Designing a minibinder against a DUF6968 protein from Polyangium

The most distinctive residue of this site was a tryptophan, presenting its broad ring from a helix beside a stretch of strand. The target was a DUF6968 domain-containing protein from Polyangium, or possibly one domain of it, and the binder was a 67-residue miniprotein. All the structures and binding effects here were computed, and none was measured.

Target sequence: MLVIAEREYEFVFDDARPSEKVWLRVGAPEEKDASKWVLPFEIIGPGQRRMERVFSAVDAVQSLQWGLQMIALELRSLQSSARGKLHFLDEESLGFDPLNIP

Starting binder: SLFDSDKPLSPEEKEKGIKVLEELVEKTKSPSNKAQFKFKLKELKEAPPGTFMPSAIFIRYLIEQAQ

A model of the two together, with the target as the first chain:
């Protein structure tokens, strides 16, 4: 993927072990078929964890709009599975607005 | 749970997801949002049984919000 955006988080574990870095990397939308676009992204950390996903949409703009919402869901999933909280700009925050899925 | 992002949708989750998406397609007024829901509905219906779907967390989220 061609990386177009990156964000660094501090992952603060529930059990007081040292915090670790987590990276979000978002790729440029890619056309797969007529009227099928994907937004590739990856989430790296904590530890040896790595997630690579795509979000599919009808066009490039929708892949960005909905894809960013799905990234927020994946980050919340990571907090549960790795047992901690993500901090952005020194606050307990994913750095995304609340999900706005009608 | 929303936290099972690597697991494929169960048959029950697929059935519930289809019903929720069909309702969203009917009720949504925005043409772009309606098109996206129609697209996801088609992807969900066409997915082979027991396959991993990249949007599984999205479907689980919709099911949870509909409860």
């Amino acid at each position: 993927m061609l990386v177009i955006a990156e964000r660094e988080y501090e992952f603060v574990f529930d059990d007081a072990r040292p915090s670790e870095k987590v990276w979000l990397r978002v790729g440029a939308p890619e056309e797969k078929d007529a009227s099928k676009w994907v937004l590739p992204f990856e989430i790296i950390g904590p530890g040896q964890r790595r997630m690579e996903r795509v979000f599919s949409a009808v066009d490039a703009v929708q892949s960005l709009q909905w894809g960013l919402q799905m990234i927020a869901l994946e980050l919340r999933s990571l907090q549960s599975s790795a047992r901690g909280k993500l901090h952005f700009l020194d606050e307990e925050s994913l750095g995304f607005d609340p999900l706005n899925i009608p | 749970s929303l936290f099972d992002s690597d697991k494929p949708l169960s048959p029950e989750e697929k059935e519930k997801g289809i019903k929720v998406l069909e309702e969203l397609v009917e009720k949504t007024k925005s043409p772009s949002n309606k098109a996206q829901f129609k697209f996801k509905l088609k992807e969900l219906k066409e997915a082979p049984p027991g396959t991993f779907m990249p949007s599984a967390i999205f479907i689980r989220y919709l099911i949870e919000q509909a409860q």

That tryptophan was W66. In the starting model, the binder's N33, Q36, F37 and F58 gathered around it. The binder's second helix also ran along the target's F55 to V58, its third helix covered M70, L73 and the target's C-terminal tail, and its N-terminal loop reached R53, E74 and S77. Each variant was compared with the working design, meaning the best one up to that point.

In terms of predicted binding, L24F was a step backward from the starting design. L24, in the binder's first helix, had only grazed the target's P102, and the variant could not be placed on the target with confidence. So slight a contact explains little, though the larger ring may have disturbed the binder's own packing.

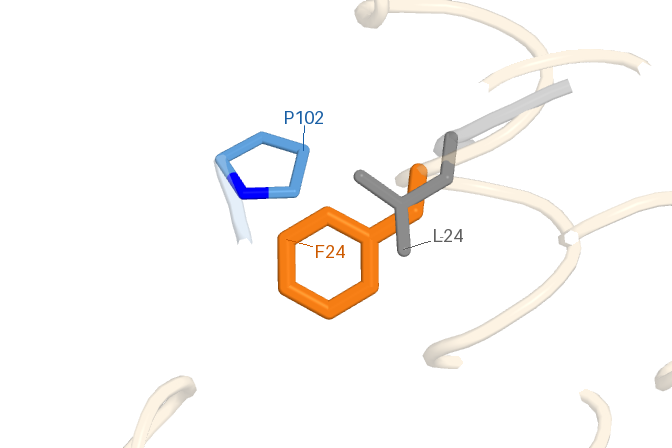
L24F near the target's P102, with the old side chain gray, the new one orange and target residues blue. Only one of the repeated predictions is pictured each time, with dashes for its possible hydrogen bonds; the description keeps to bonds found in a majority of the models.

The binder with D6L was predicted to underperform the working design by a wide margin. D6, in the N-terminal loop, had formed a salt bridge with the target's R53, and with leucine there the model found no reliable binding position. Leucine cannot accept a hydrogen bond from arginine through its side chain, so R53 probably lost a needed polar partner.

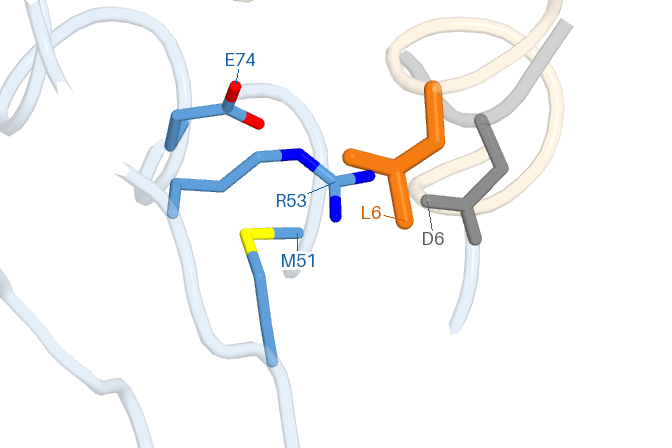
D6L, laid onto the earlier design's pose, with the target's M51, R53 and E74.

With E43Q, binding would probably have been compromised. E43, in the second helix, had hydrogen-bonded to the target's S56, and the variant's placement was uncertain. Glutamine is nearly the same shape and can still hydrogen-bond, which suggests that the negative charge mattered, perhaps because the target's K36 was close by.

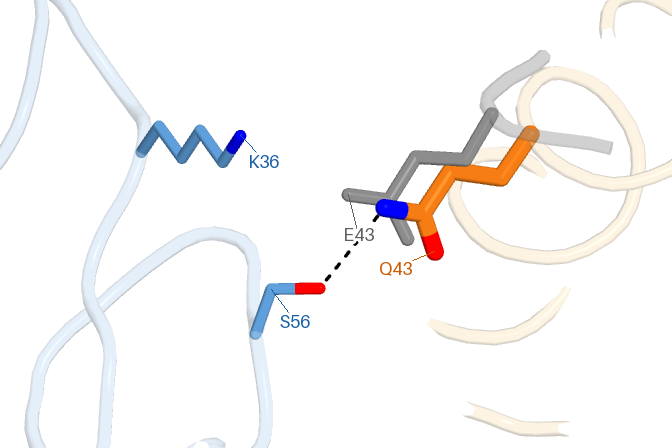
E43Q beside the target's K36 and S56.

E43H was a large step backward in predicted binding. Again no trustworthy complex emerged to replace the one with the glutamate's bond to the target's S56. Histidine is polar, but it lacks the negative charge and holds its bonding atoms in a rigid ring, which may have compounded the loss.

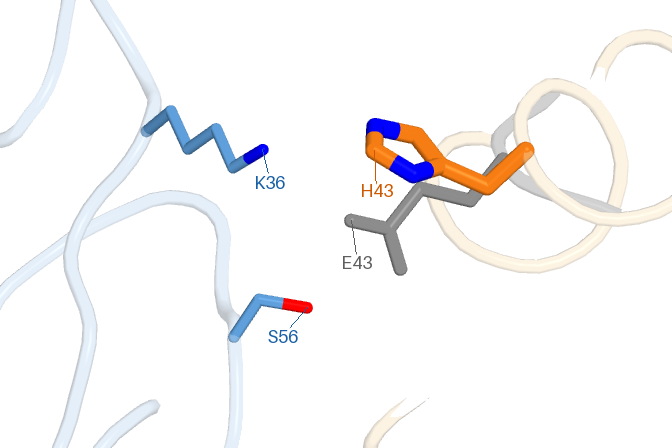
E43H, overlaid on the earlier design's pose, with the target's K36 and S56.

The E43F binder was expected to fall far short of the working design. It too had no dependable pose, and phenylalanine offered neither a charge nor a side-chain partner for the target's S56. With an amide and two rings all faring worse, the position appeared to prefer a carboxylate. The binder kept E43.

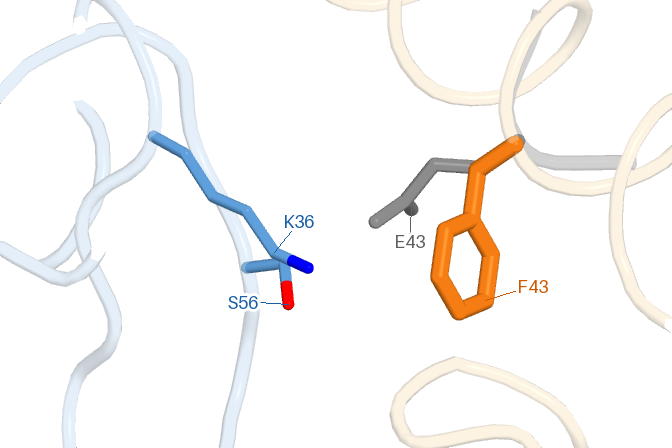
E43F with the target's K36 and S56.

L2M would probably have left binding unchanged. Neither leucine nor methionine made a consistent target contact from this spot at the start of the binder's chain, so the swap had little to act on. Elsewhere, the binder's I57 picked up contact with the target's M70, without evident benefit. The starting sequence remained the working design.

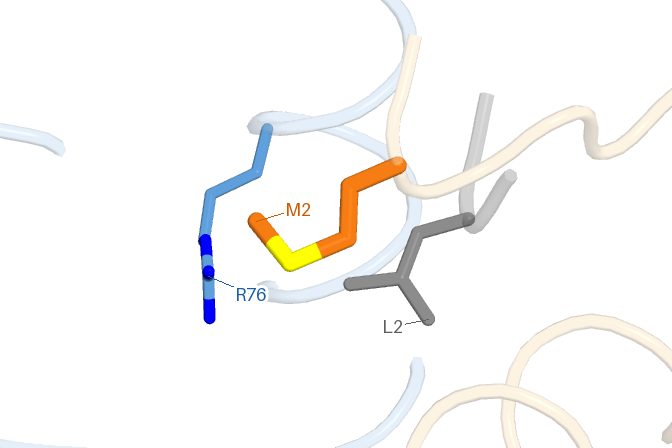
L2M near the target's R76.

For predicted binding, P54H was an improvement over the working design. The proline, in the loop before the binder's third helix, had only brushed the target's V54. Histidine lay against the target's R53 and V54 and hydrogen-bonded to the V54 backbone. A strand's exposed backbone offers polar groups that proline cannot satisfy, so this combination of bonding and packing plausibly explains the gain. The binder's I57 and F58 also gained contact with the target's M70 and F55, respectively. P54H was carried forward.

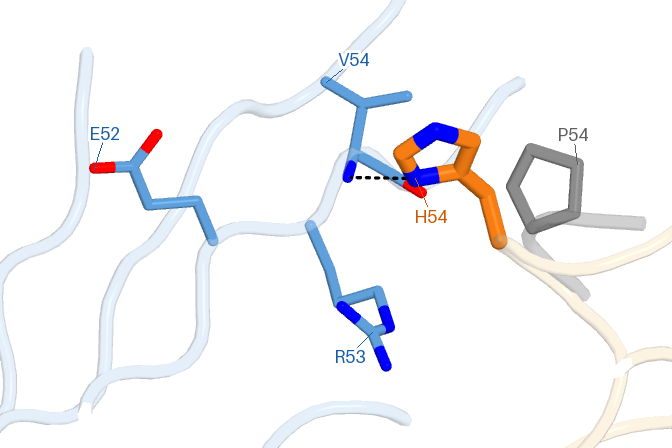
P54H alongside the target's E52, R53 and V54.

The binder with K40Q was predicted to outbind the working design. K40, in the second helix, had rested on the target's F55 and hydrogen-bonded to both the side chain and backbone of S56. Glutamine kept only the backbone bond. Other contacts shifted both ways: the binder's S5 gained a bond to the target's R53, for example, while E43 lost its bond to S56. These changes do not clearly explain the gain, but a neutral amide may have been easier to bury than a charged lysine, especially on a surface bearing the target's K36 and R53. K40Q joined the working design.

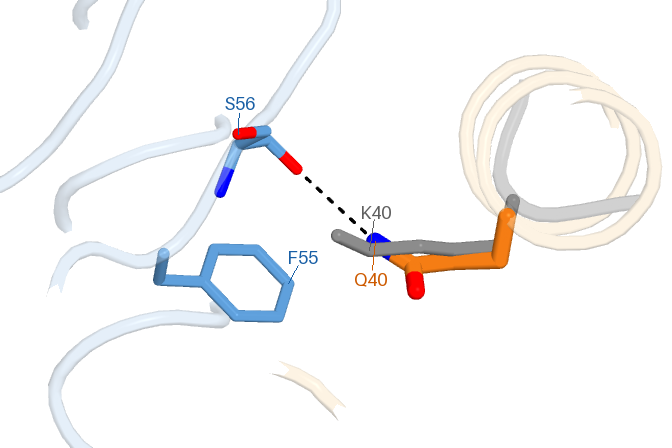
K40Q with the target's F55 and S56.

Making Y61F would probably have had no real effect on binding. From the third helix, both rings lay against the target's L73, L99 and I101, and small gains and losses elsewhere seemed to cancel. The tyrosine hydroxyl apparently contributed little. The mutation was not kept.

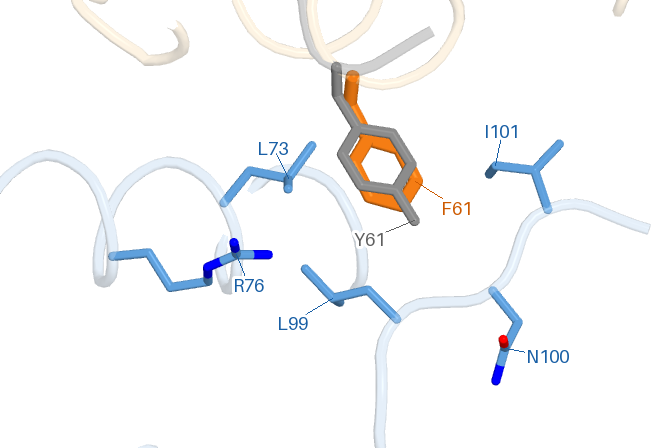
Y61F among the target's L73, R76, L99, N100 and I101.

F58Y was a setback for predicted binding. Tyrosine touched the target's W66 and I101 just as phenylalanine had from this third-helix position. Farther away, the binder's S5 lost its bond to the target's R53, and F3 regained a backbone bond to S77. The local contacts do not account for the result, though a hydroxyl with no partner could be costly in such a hydrophobic spot. F58 stayed.

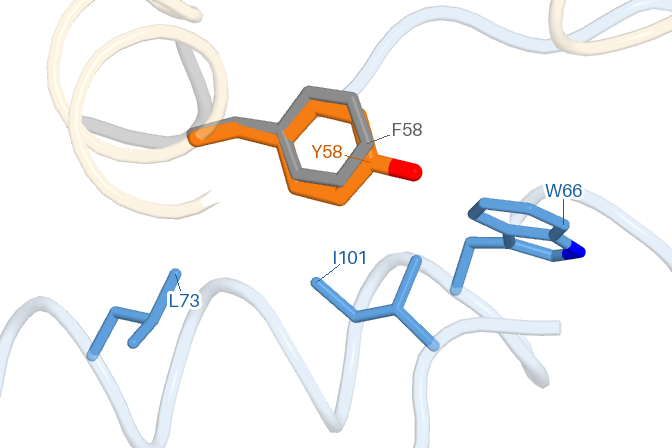
F58Y beside the target's W66, L73 and I101.

The binder with Y61V was predicted to underperform the working design badly. Valine reached only the target's L73, giving up L99 and I101. The binder's F37 and F58 also lost contact with the target's tail, and S5 lost its bond to R53. Valine is short and branches next to the backbone, which suits helices poorly, so it may have unsettled the third helix as well as covering less surface. It was discarded.

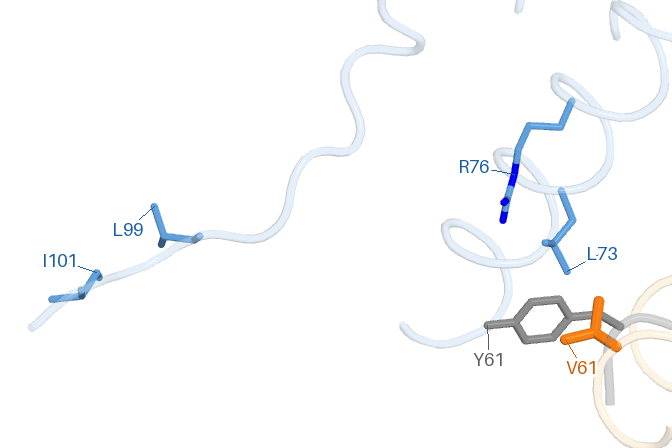
Y61V with the target's L73, R76, L99 and I101.

With H54A, binding would likely have suffered. Alanine still touched the target's V54 but lost the bond to its backbone and the contact with R53, while the binder's I57 slipped off the target's M70. This suggests that the earlier gain owed something to the histidine side chain itself, beyond the removal of proline. H54 was retained.

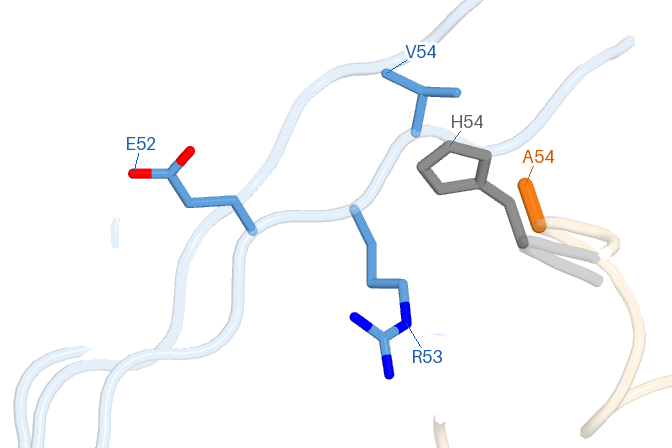
H54A next to the target's E52, R53 and V54.

In computed binding, F39L was a step up from the working design. Leucine, in the second helix, preserved the phenylalanine's contacts with the target's S56, A57 and V58 and dropped the one with K36. No new contact explains the improvement, but a smaller, more flexible hydrophobic side chain may have fitted this surface without crowding the lysine. F39L was adopted.

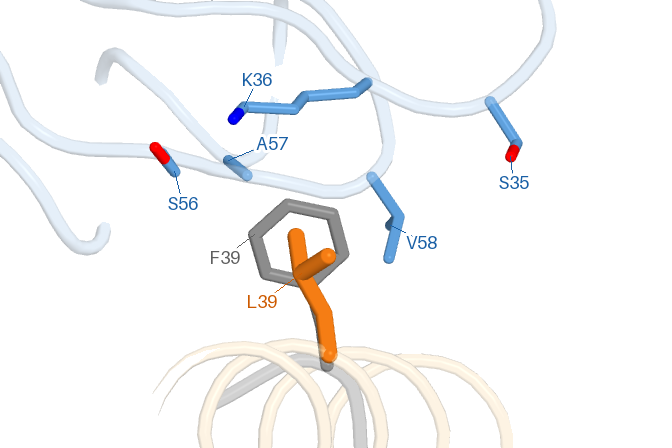
F39L with the target's S35, K36, S56, A57 and V58.

The F3Y binder was predicted to match the working design. F3, in the N-terminal loop, was by then only skimming the target's S77, S80 and S81. Tyrosine settled against S77 with a backbone hydrogen bond, and the binder's F58 gained contact with the target's M70. The starting phenylalanine had made the same S77 bond, so the hydroxyl may have added nothing distinctive. F3 was kept.

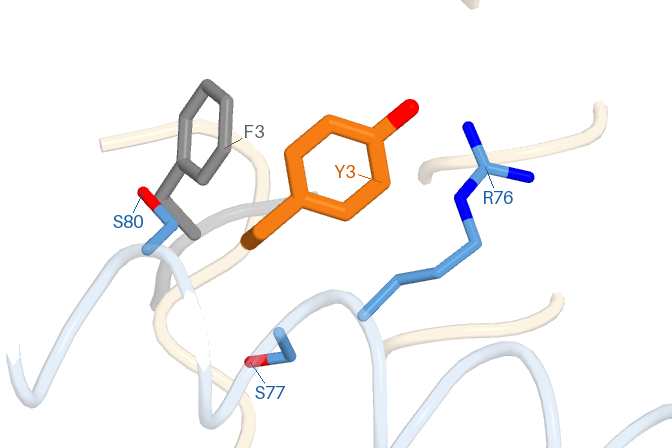
F3Y near the target's R76, S77 and S80.

D6N would probably have left binding about where it was. The salt bridge to the target's R53 became a hydrogen bond from a neutral amide. Set beside the leucine result, this suggests that the position needed a polar partner for the arginine more than it needed a full charge. The working design retained D6.

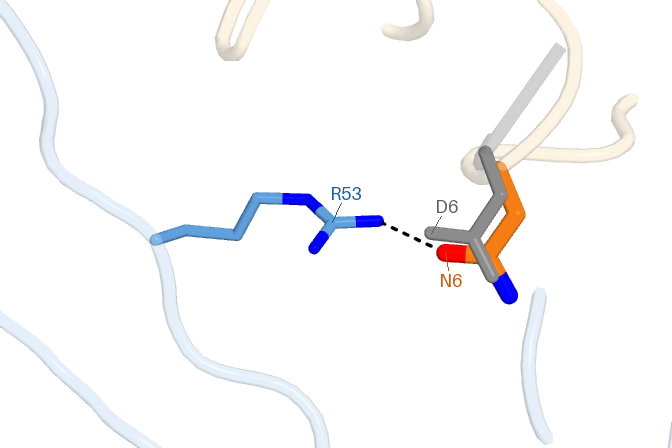
D6N facing the target's R53.

In terms of predicted binding, Q36G was an advance on the working design. The binder's Q36, in the second helix, had touched the target's F55, A57 and W66 and hydrogen-bonded to the backbone of S56 and V58. Glycine made only faint contact with the target's V58, Q62 and W66. The contacts do not explain this result, and glycine usually destabilizes a helix. One possibility is that glutamine was a tight fit, and removing it let the helix sit more comfortably. Q36G was carried forward.

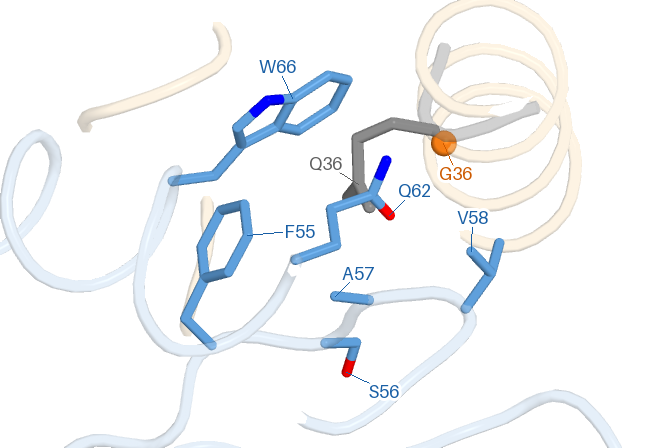
Q36G with the target's F55, S56, A57, V58, Q62 and W66.

Tried again with G36 in place, F3Y was once more predicted to match the working design. As before, tyrosine turned a glancing contact with the target's S77 into closer packing and a backbone hydrogen bond. Firmer contact with that serine seemed to be worth little in either background, and the mutation was left out.

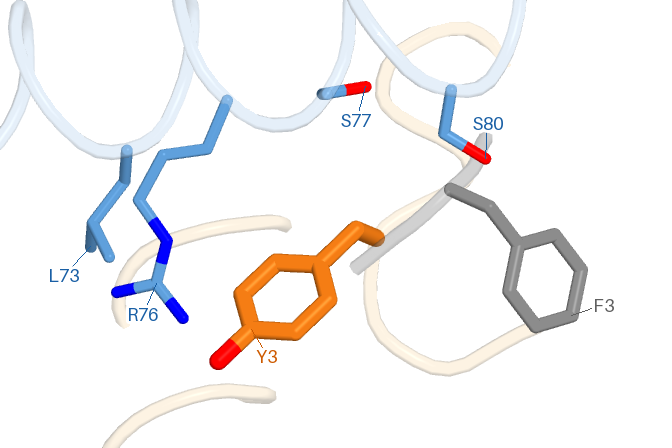
F3Y with the target's L73, R76, S77 and S80.

Had F37Y been adopted, binding would probably have been unaffected. Both rings lay against the target's W66 and P102 from the second helix, and the binder's F3 gained a contact with the target's S80. Unlike position 58, this position tolerated a hydroxyl, perhaps because it could point toward solvent. F37 remained.

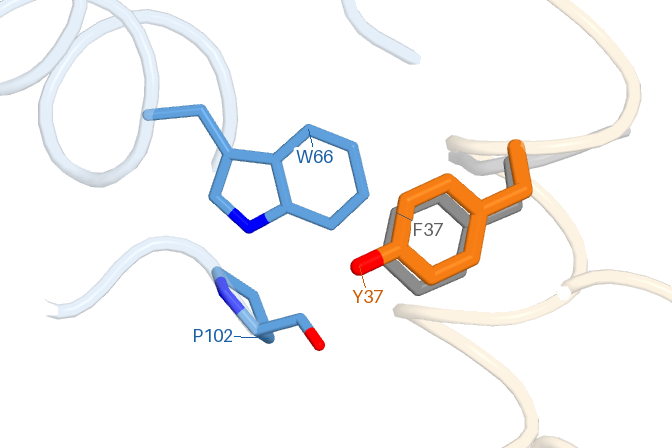
F37Y beside the target's W66 and P102.

For predicted binding, Y61Q was an improvement over the working design. Glutamine kept the contact with the target's L73 and gave up L99 and I101, while the binder's N33 left the target's P102. Meanwhile, the binder's F3 came to rest on the target's R49, R50 and M51. Valine had also touched only L73, so losing the tail contacts cannot by itself explain either outcome. Glutamine is longer, polar and better suited to a helix, and the new F3 packing may have helped, though its link to the mutation is unclear. Y61Q was kept.

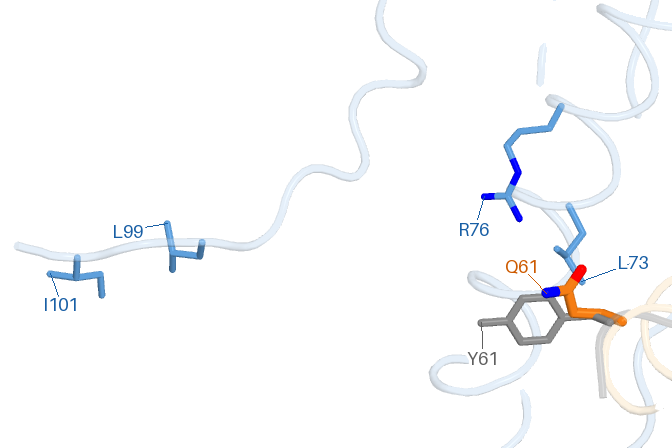
Y61Q with the target's L73, R76, L99 and I101.

The best design overall was therefore Q36G+F39L+K40Q+P54H+Y61Q. It was predicted to bind far better than the starting design, and its interface was modelled with confidence.

Final binder: SLFDSDKPLSPEEKEKGIKVLEELVEKTKSPSNKAGFKLQLKELKEAPPGTFMHSAIFIRQLIEQAQ

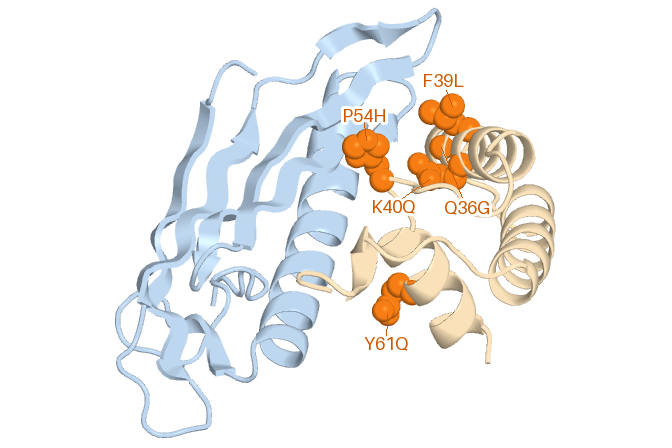
The whole final complex, with the target pale blue, the binder pale orange and the side chains that differ from the start as orange spheres.

On the target's helix, the predictions favored hydrophobic cover, with the binder's F37 and F58 on W66 and its I57 across M70, L73 and E74. Position 37 accepted tyrosine, whereas 58 did better as phenylalanine. Position 61, beside the target's L73, did best as glutamine, and the final model had no steady contact with the target's tail. In that model the binder's F3 lay against the target's R49, R50, M51 and L78.

Along the target's strand, the predictions favored well-placed polar groups: aspartate or asparagine at binder position 6 for R53, histidine at 54 for the V54 backbone, and glutamine at 40 for the S56 backbone. They favored glutamate at 43, which in the final model bonded to the target's S56 and formed a salt bridge with its K36. Nearby, less bulk was preferred, with leucine at binder position 39 and glycine at 36, even at the cost of contacts. The choices they disfavored most were leucine at 6, a ring in place of E43 and valine at 61, followed by phenylalanine at 24, glutamine at 43, alanine at 54 and tyrosine at 58.